A flat, partly oily protein surface poses an awkward chemical problem: a binder must cover its aromatic rings while accommodating the charged groups scattered among them. The site here is such a surface, formed mostly by β-strands of a histidine kinase-like ATPase domain-containing protein from Desulfonauticus. The starting binder is a 63-residue miniprotein with three helices.

Target sequence: MNLKIFKYNFFLKVSFYADLNCIASVMECVLDFLKGWNIDVSDFKLNLILREALNNAIIHGARLDKKKKILFWLKKEKKRLYFFIRDPGAGFNFLSFGKKPEEFCPRGWGIYLIRHYSSGCRFFYPGNKFLFWVDLEESKKNRL

Starting binder: EEPISEKEFKKAKKKLKKAVKEQGADEDIMLEIFRQILKEMGIELSEEEVETLFQPAYIIILA

The predicted pose of the binder on its target:
């Protein structure tokens, strides 16, 4: 497992090879980092959407080529957490992004799930850069 | 210790946002402008650190 980590008290960046076995380590790093900010984000929701985004980048972006790298960063601004993933792929046509998948849509169900459970998300041209965010509403009391 | 504070990052990002509005969103140009902003603020960072901090500044501005 080979993660390259840049850590500031306001920003986390992780670079790693496109290996599905790295996801658990990235998730652990993220959860530990969020504890340092005293952020009580639902572990179920975060695990669901962030794991799905990382899976998508490795499987579809890097096509399981373990010699290619995935870039991830996390930043808090006011009451919002931004999660960014850049895969090494050439991108894709994301104009239909977020709609319920049709007959054949290799990224559709994962991205649909993220759009449903995140506070918002966006691809950047050419489609290998994905941003999603979670608004830090009052969730700590309501989760008990 | 932190090579750049969150206040310094926010100031640099604000200056970068102005440049994006005036000159457009070309990533390579904006990276160079971000590097110059940090230098003018007296913040010494490695090239890798500049590039690393540029990413959240640039992407959040575009979002």
């Amino acid at each position: 497992m080979n993660l390259k980590i840049f850590k500031y008290n306001f920003f986390l960046k992780v670079s790693f090879y496109a290996d599905l076995n790295c996801i658990a380590s990235v998730m652990e790093c993220v959860l530990d980092f969020l504890k340092g900010w005293n952020i009580d984000v639902s572990d179920f929701k975060l695990n669901l959407i962030l794991r799905e985004a990382l899976n998508n980048a490795i499987i579809h972006g890097a096509r399981l080529d373990k010699k290619k790298k995935i870039l991830f960063w996390l930043k808090k601004e006011k009451k919002r957490l931004y999660f960014f993933i850049r895969d090494p792929g050439a991108g894709f046509n994301f104009l239909s992004f977020g709609k319920k998948p049709e007959e054949f849509c290799p990224r559709g169900w994962g991205i649909y799930l993220i759009r449903h459970y995140s506070s918002g998300c966006r691809f950047f041209y050419p489609g290998n850069k994905f941003l999603f965010w979670v608004d830090l509403e009052e969730s700590k009391k309501n989760r008990l | 210790e932190e090579p750049i504070s969150e206040k310094e990052f926010k100031k640099a990002k604000k200056k970068l946002k102005k440049a994006v509005k005036e000159q457009g969103a070309d990533e390579d140009i904006m990276l160079e402008i971000f590097r110059q902003i940090l230098k003018e603020m007296g913040i010494e960072l490695s090239e890798e650190e500049v590039e690393t901090l540029f990413q959240p500044a640039y992407i959040i501005i575009l979002a």

All structures and binding changes here are computed predictions, not measurements. Each mutant is built from, and compared with, the best design so far, called the working design. Mutations are always in the binder.

The first mutant combines p.Phe9His and p.Gln55Tyr. Phe9, in helix 1, rests against the target's Phe10 and Lys75, while Gln55, in helix 3, only grazes target Trp73, Phe84 and Arg86. With both mutations present, the binder's hold is predicted to loosen. His9 shifts to target Tyr8, and Tyr55 merely brushes Trp73. Neither change can be blamed alone, and both are dropped.

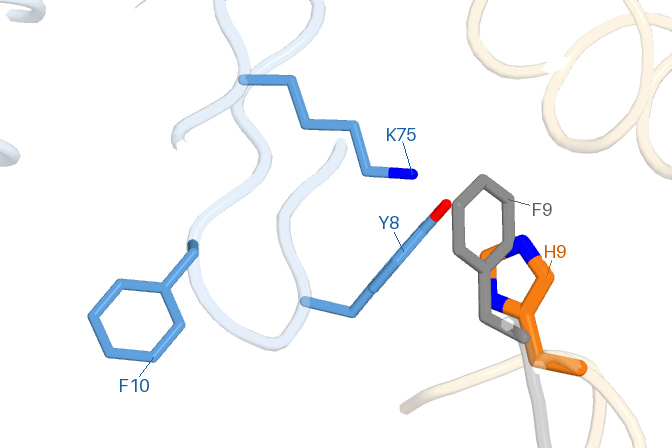
The p.Phe9His site with target Tyr8, Phe10 and Lys75, showing the old side chain in gray, the new one in orange and target residues in blue. Only one of the repeated predictions is pictured each time, with dashes for its possible hydrogen bonds; the description keeps to bonds found in a majority of the models.

The mutation p.Gln55Glu puts an acid in place of the amide that skims target Trp73, Phe84 and Arg86. In this event, predicted affinity increases. Glu55 hydrogen-bonds to Trp73, lies against Phe84 and forms a salt bridge with Arg86. The likely benefit is that a side chain that hovered over this patch now settles onto it. This mutant becomes the working design.

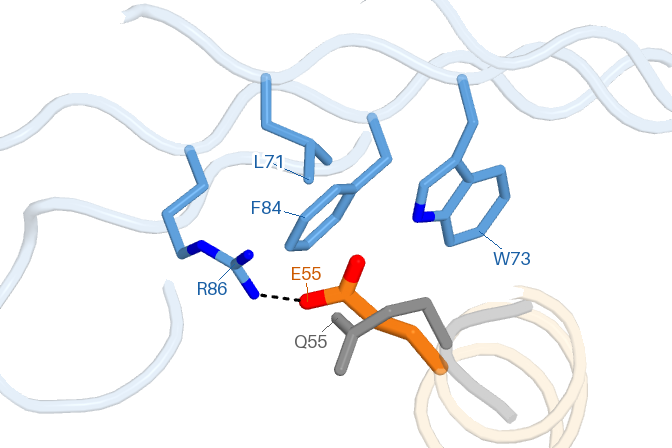
The p.Gln55Glu site with target Trp73, Phe84 and Arg86.

Next, p.Phe9Leu replaces the ring that touches target Phe10 and Lys75 with a branched aliphatic group. The computed verdict is a probable loss in affinity. Leu9 moves to target Tyr8, and binder Glu2 and Glu6 lose their contacts with target Asn9 and Phe10, respectively. Hydrophobicity alone apparently does not reproduce the fit of Phe9, which stays.

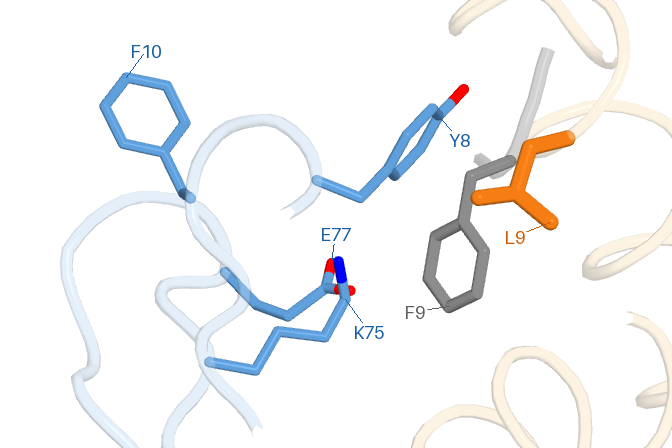
The p.Phe9Leu site with target Tyr8, Phe10 and Lys75.

With p.Glu55Met, an uncharged chain replaces the glutamate that engages target Trp73, Phe84 and Arg86. Introducing it leaves predicted affinity about the same. Met55 keeps only the Phe84 contact, while binder Glu6 gains a salt bridge with target Lys75. The polar bonds at position 55 therefore seem replaceable, and covering Phe84 may be what both residues do usefully. Glu55 is retained.

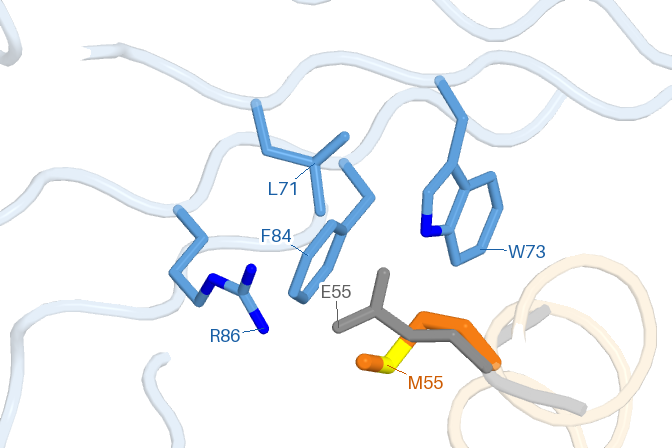
The p.Glu55Met site with target Trp73, Phe84 and Arg86.

Another mutant pairs p.Phe9Arg with p.Leu62Ile. Phe9 meets target Phe10 and Lys75, while Leu62 touches target Phe124 and hydrogen-bonds through its backbone to Arg122. Modelled binding is preserved. Ile62 keeps both interactions, but Arg9 turns to target Tyr8 and sits near the like charge of Lys75. The contacts do not explain why this pair is tolerated when leucine at position 9 is not. Neither mutation is kept.

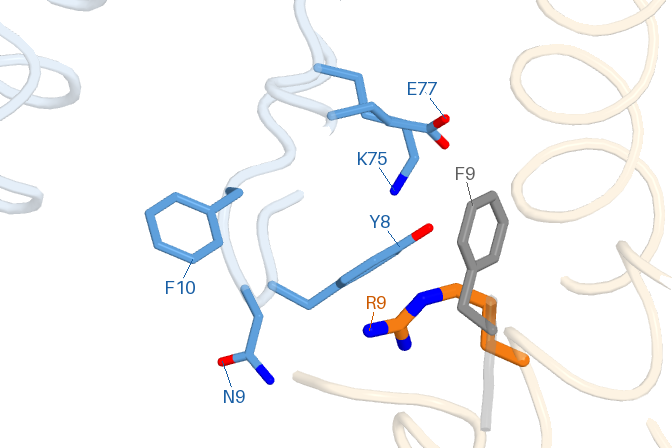
The p.Phe9Arg site with target Tyr8, Phe10 and Lys75.

In helix 3, p.Pro56Ile changes a residue that lies against target Phe11 and Trp73. Introduce it, and the prediction is an improvement in binding. Ile56 keeps both aromatic partners and reaches target Lys75 as well. Nearby, binder Leu53 trades target Tyr8 for Phe11, and Glu6 pairs with Lys75. Isoleucine probably fills this hydrophobic space better, and it restores a backbone NH that may steady the helix. It joins the working design.

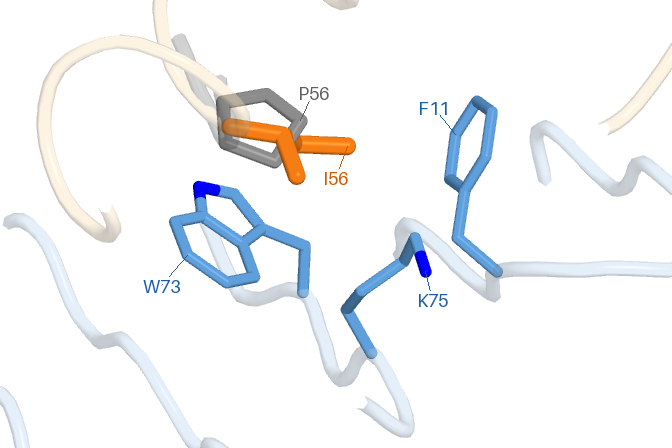
The p.Pro56Ile site with target Phe11, Trp73 and Lys75.

The mutation p.Leu53Gly removes the side chain covering target Phe10 and Phe11. With it present, the binder's grip is expected to loosen. Gly53 makes no lasting contact, and binder Glu48 loses its salt bridge with target Lys4. Uncovered rings and a more flexible helix are both plausible costs, so Leu53 stays.

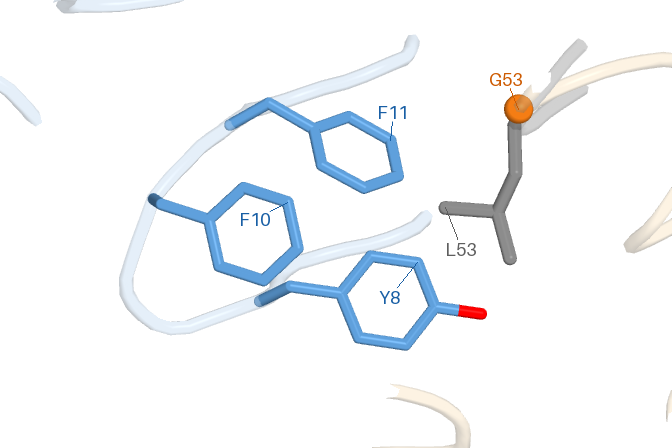
The p.Leu53Gly site with target Tyr8, Phe10 and Phe11.

Further along, p.Ile59Lys alters a residue nestled among target Trp73, Phe84, Phe124 and Leu131. In this case, predicted affinity falls sharply. Lys59 still touches the rings, but it loses Leu131 and brings its charge close to target Lys129. Placing a cation in an oily hollow beside another cation is probably expensive. Ile59 remains.

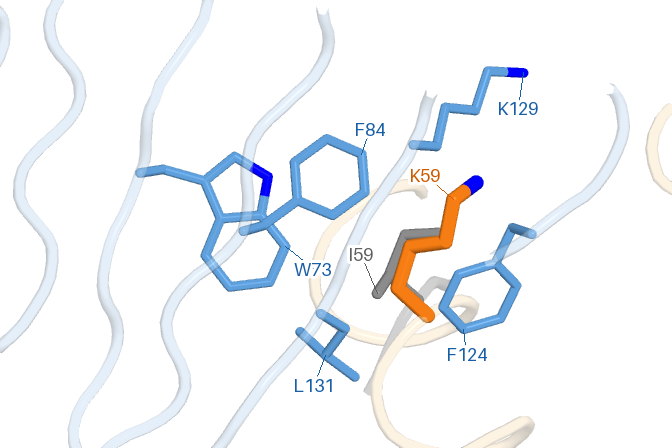
The p.Ile59Lys site with target Trp73, Phe84, Phe124, Lys129 and Leu131.

The mutation p.Thr52Tyr enlarges a residue that touches target Phe6, Phe11 and Lys13 and hydrogen-bonds to that lysine. The model's reading is a large loss in affinity. Tyr52 keeps Phe11 and gains contact and a hydrogen bond with target Tyr8, but it abandons Phe6 and Lys13. The new interactions apparently cannot replace threonine's compact fit, and the mutant is set aside.

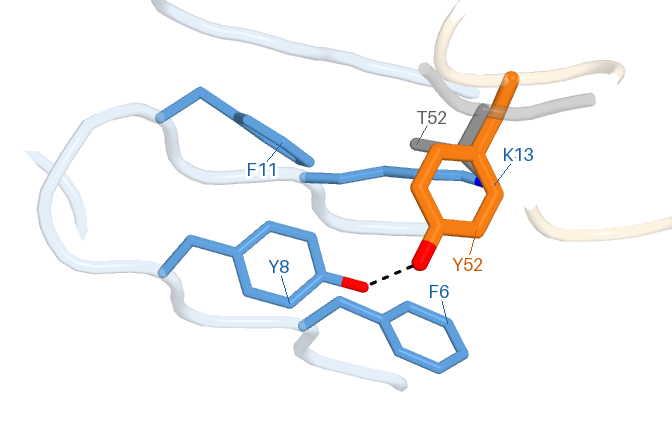
The p.Thr52Tyr site with target Phe6, Tyr8, Phe11 and Lys13.

Now p.Glu2Asp comes with p.Glu27Ile. Glu2, in the N-terminal loop, lies along target Tyr8 and Asn9 and hydrogen-bonds to the Asn9 backbone. Glu27, in helix 2, forms a salt bridge with target Lys129. Introducing both leaves computed affinity essentially unchanged. Asp2 keeps the old contacts and adds a hydrogen bond to Asn9, while Ile27 only brushes Lys129. The effects may cancel or both be small, and neither mutation is adopted.

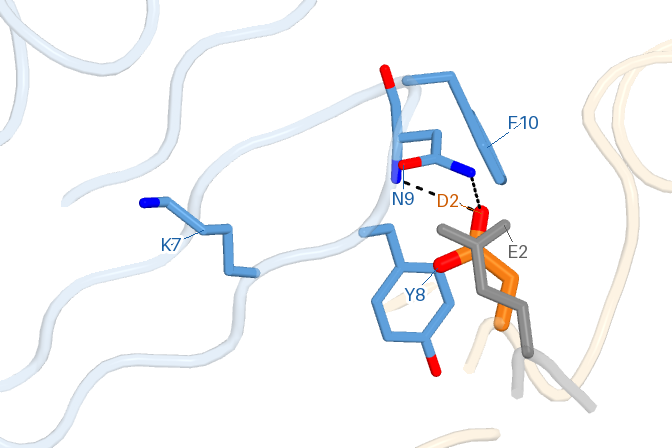
The p.Glu2Asp site with target Tyr8, Asn9 and Phe10.

The pair p.Ile4Glu and p.Glu27Pro alters the loop residue resting on target Tyr8 and, again, the partner of target Lys129. Predicted binding is diminished. Neither new residue holds a steady contact, and binder Glu2 and Pro3 slip from target Asn9 and Tyr8, respectively. A displaced loop or a proline straining helix 2 could be responsible. Both changes are discarded.

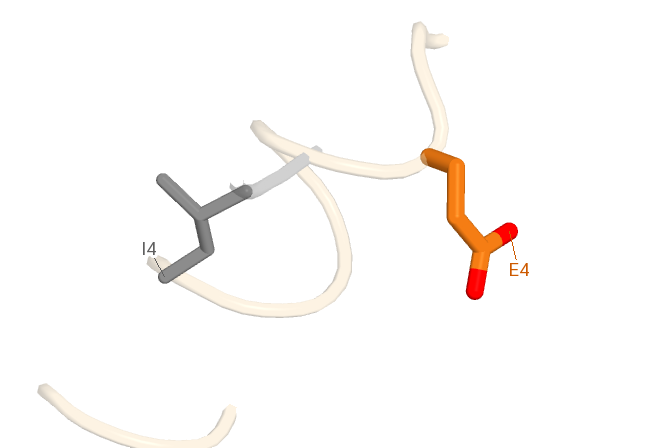
The p.Ile4Glu site, with the old binder laid onto the new pose and no target residue close enough to draw.

In helix 1, p.Lys14Arg exchanges a residue that has no steady contact with the target. Introduce it, and the model gives no real shift in binding. Arg14 makes no lasting contact either, as might be expected of a conservative swap outside the interface. Lys14 stays.

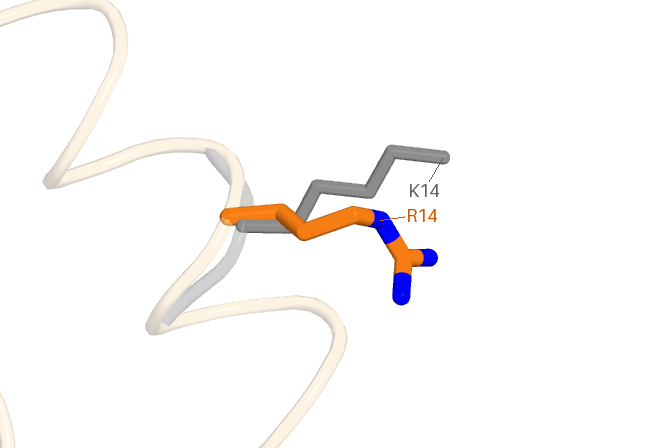
The p.Lys14Arg site, with no target residue close enough to draw.

The mutation p.Thr52Pro revisits the threonine that meets target Phe6, Phe11 and Lys13. With proline there, the predicted hold loosens. Pro52 only grazes Lys13, and the salt bridge from binder Glu48 to target Lys4 disappears. Like tyrosine, proline gives up Phe6 and the hydrogen bond to Lys13, suggesting that this combination matters. Thr52 is kept.

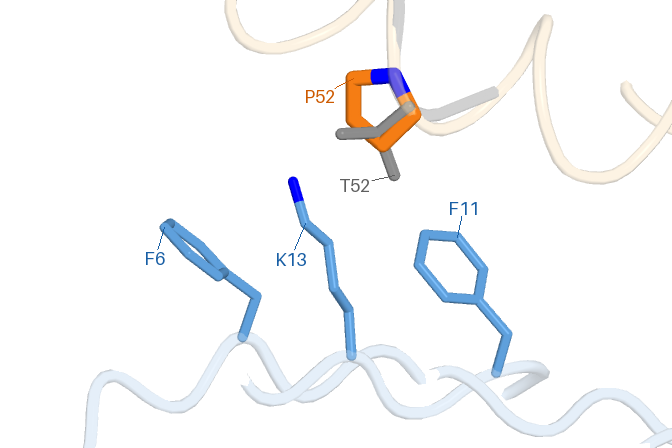
The p.Thr52Pro site with target Phe6, Phe11 and Lys13.

Together, p.Gln23Asn and p.Asp26Asn change a helix 1 residue and a loop residue, neither in steady contact with the target. In this event, affinity is expected to stay put. Neither asparagine engages the target, which probably explains the indifference. The working design is unchanged.

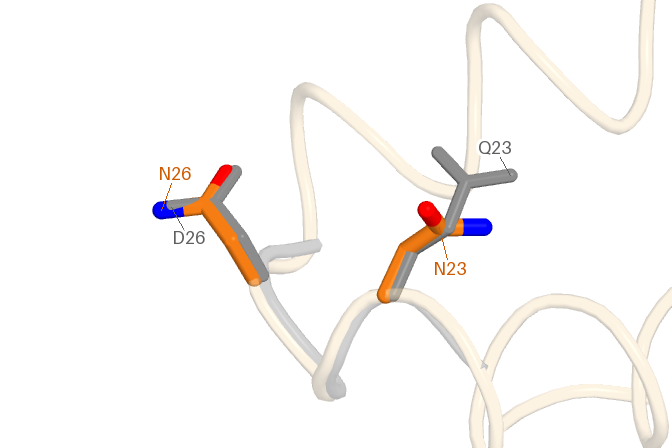
The p.Gln23Asn and p.Asp26Asn sites, with no target residue close enough to draw.

The next mutant joins p.Glu27Ala to p.Ile56Glu. Glu27 pairs with target Lys129, and Ile56 covers target Phe11, Trp73 and Lys75. The computed result is a steep loss in affinity. Ala27 loses touch with the target. Glu56 gains a salt bridge with Lys75 and a hydrogen bond to target Tyr8, but it leaves Trp73 and approaches the like charge of target Glu77. Binder Glu6 also loses its pairing with Lys75. An acid in this hydrophobic spot is the likelier culprit, though the two mutations are not separated, and both are dropped.

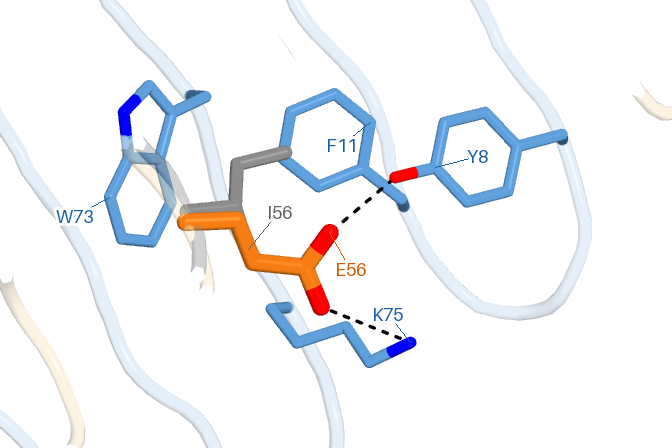
The p.Ile56Glu site with target Tyr8, Phe11, Trp73 and Lys75.

With p.Glu2Asn, a shorter, neutral residue replaces the glutamate that contacts target Tyr8 and Asn9. Introducing it leaves predicted affinity about level. Asn2 only skims those residues and lacks the hydrogen bond to the Asn9 backbone, so these interactions at the chain's end probably contribute little. Glu2 stays.

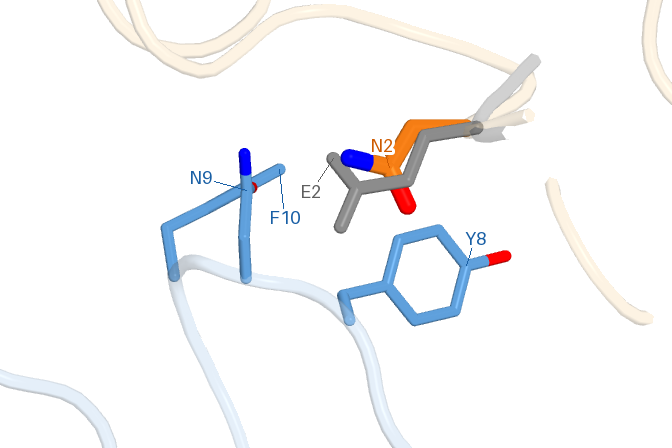
The p.Glu2Asn site with target Tyr8, Asn9 and Phe10.

The mutations p.Lys10Gln and p.Glu48Tyr arrive together. Lys10, in helix 1, has no steady target contact, and Glu48, in helix 3, forms a salt bridge with target Lys4. Modelled binding is enhanced. Gln10 hydrogen-bonds to target Glu77, while Tyr48 gives up the salt bridge to lie against target Phe6 and hydrogen-bond to target Lys13. Binder Glu49 and Leu53 also pick up target Tyr8. Broader coverage plausibly explains the gain, though neither mutation can claim it alone. Both enter the working design.

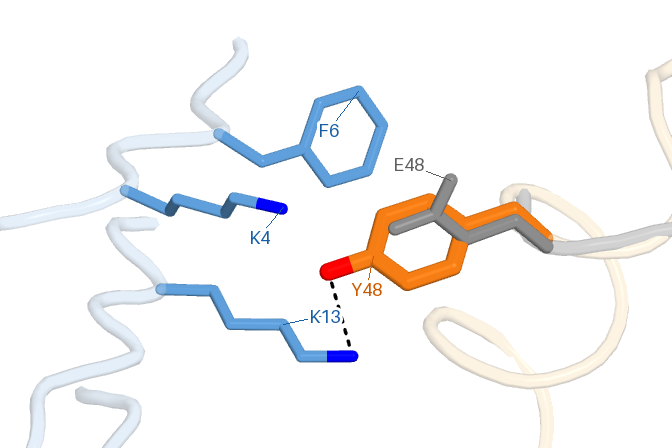
The p.Glu48Tyr site with target Lys4, Phe6 and Lys13.

The combination of p.Tyr48Pro and p.Glu49Trp changes neighbors that both touch target Phe6. Tyr48 also hydrogen-bonds to target Lys13, and Glu49 to target Tyr8. Introduce the pair, and the forecast is a decline in binding. Pro48 has no steady contact, Trp49 lies on target Tyr8 and Phe11, and binder Thr52 no longer nestles against Phe6 and Lys13. The added ring apparently fails to offset those losses, and neither mutation is kept.

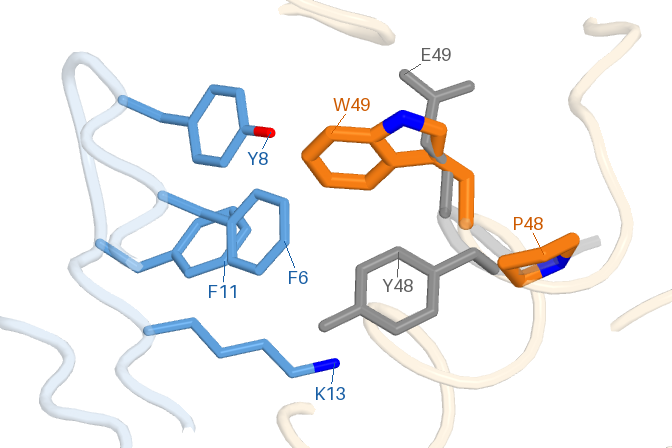
The p.Tyr48Pro and p.Glu49Trp sites with target Phe6, Tyr8, Phe11 and Lys13.

The best design overall carries p.Lys10Gln, p.Glu48Tyr, p.Gln55Glu and p.Pro56Ile. It is predicted to bind far better than the starting binder, with a confidently modelled interface.

Final binder: EEPISEKEFQKAKKKLKKAVKEQGADEDIMLEIFRQILKEMGIELSEYEVETLFEIAYIIILA

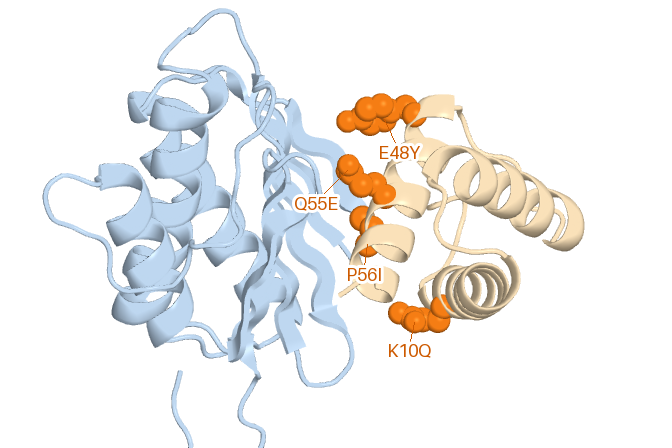
The final complex, with the target in pale blue, the binder in pale orange and the side chains that differ from the start as orange spheres.

For this target, the predictions favor a helix 3 that lays hydrophobic side chains across the aromatic strands: Leu53 on target Tyr8, Phe10 and Phe11, Ile56 on Phe11, Trp73 and Lys75, and Ile59 among Trp73, Phe84, Phe124 and Leu131. Binder Ile60 and Leu62 extend that surface, although Ile60 is untested. Position 52 suits a compact hydrogen-bonding residue that reaches target Phe6 and Lys13, and position 55 suits glutamate or methionine against target Phe84. At the edges, the predictions favor Tyr48 together with Gln10, and phenylalanine is the safest choice at position 9. Binder positions 2, 14, 23 and 26 appear tolerant of modest changes.

The modelled results argue against positive charge at position 59 and probably negative charge at 56, against glycine at 53, and against tyrosine or proline at 52. A new salt bridge or hydrogen bond is no guarantee of a predicted gain, especially when it comes at the cost of well-fitted hydrophobic contact.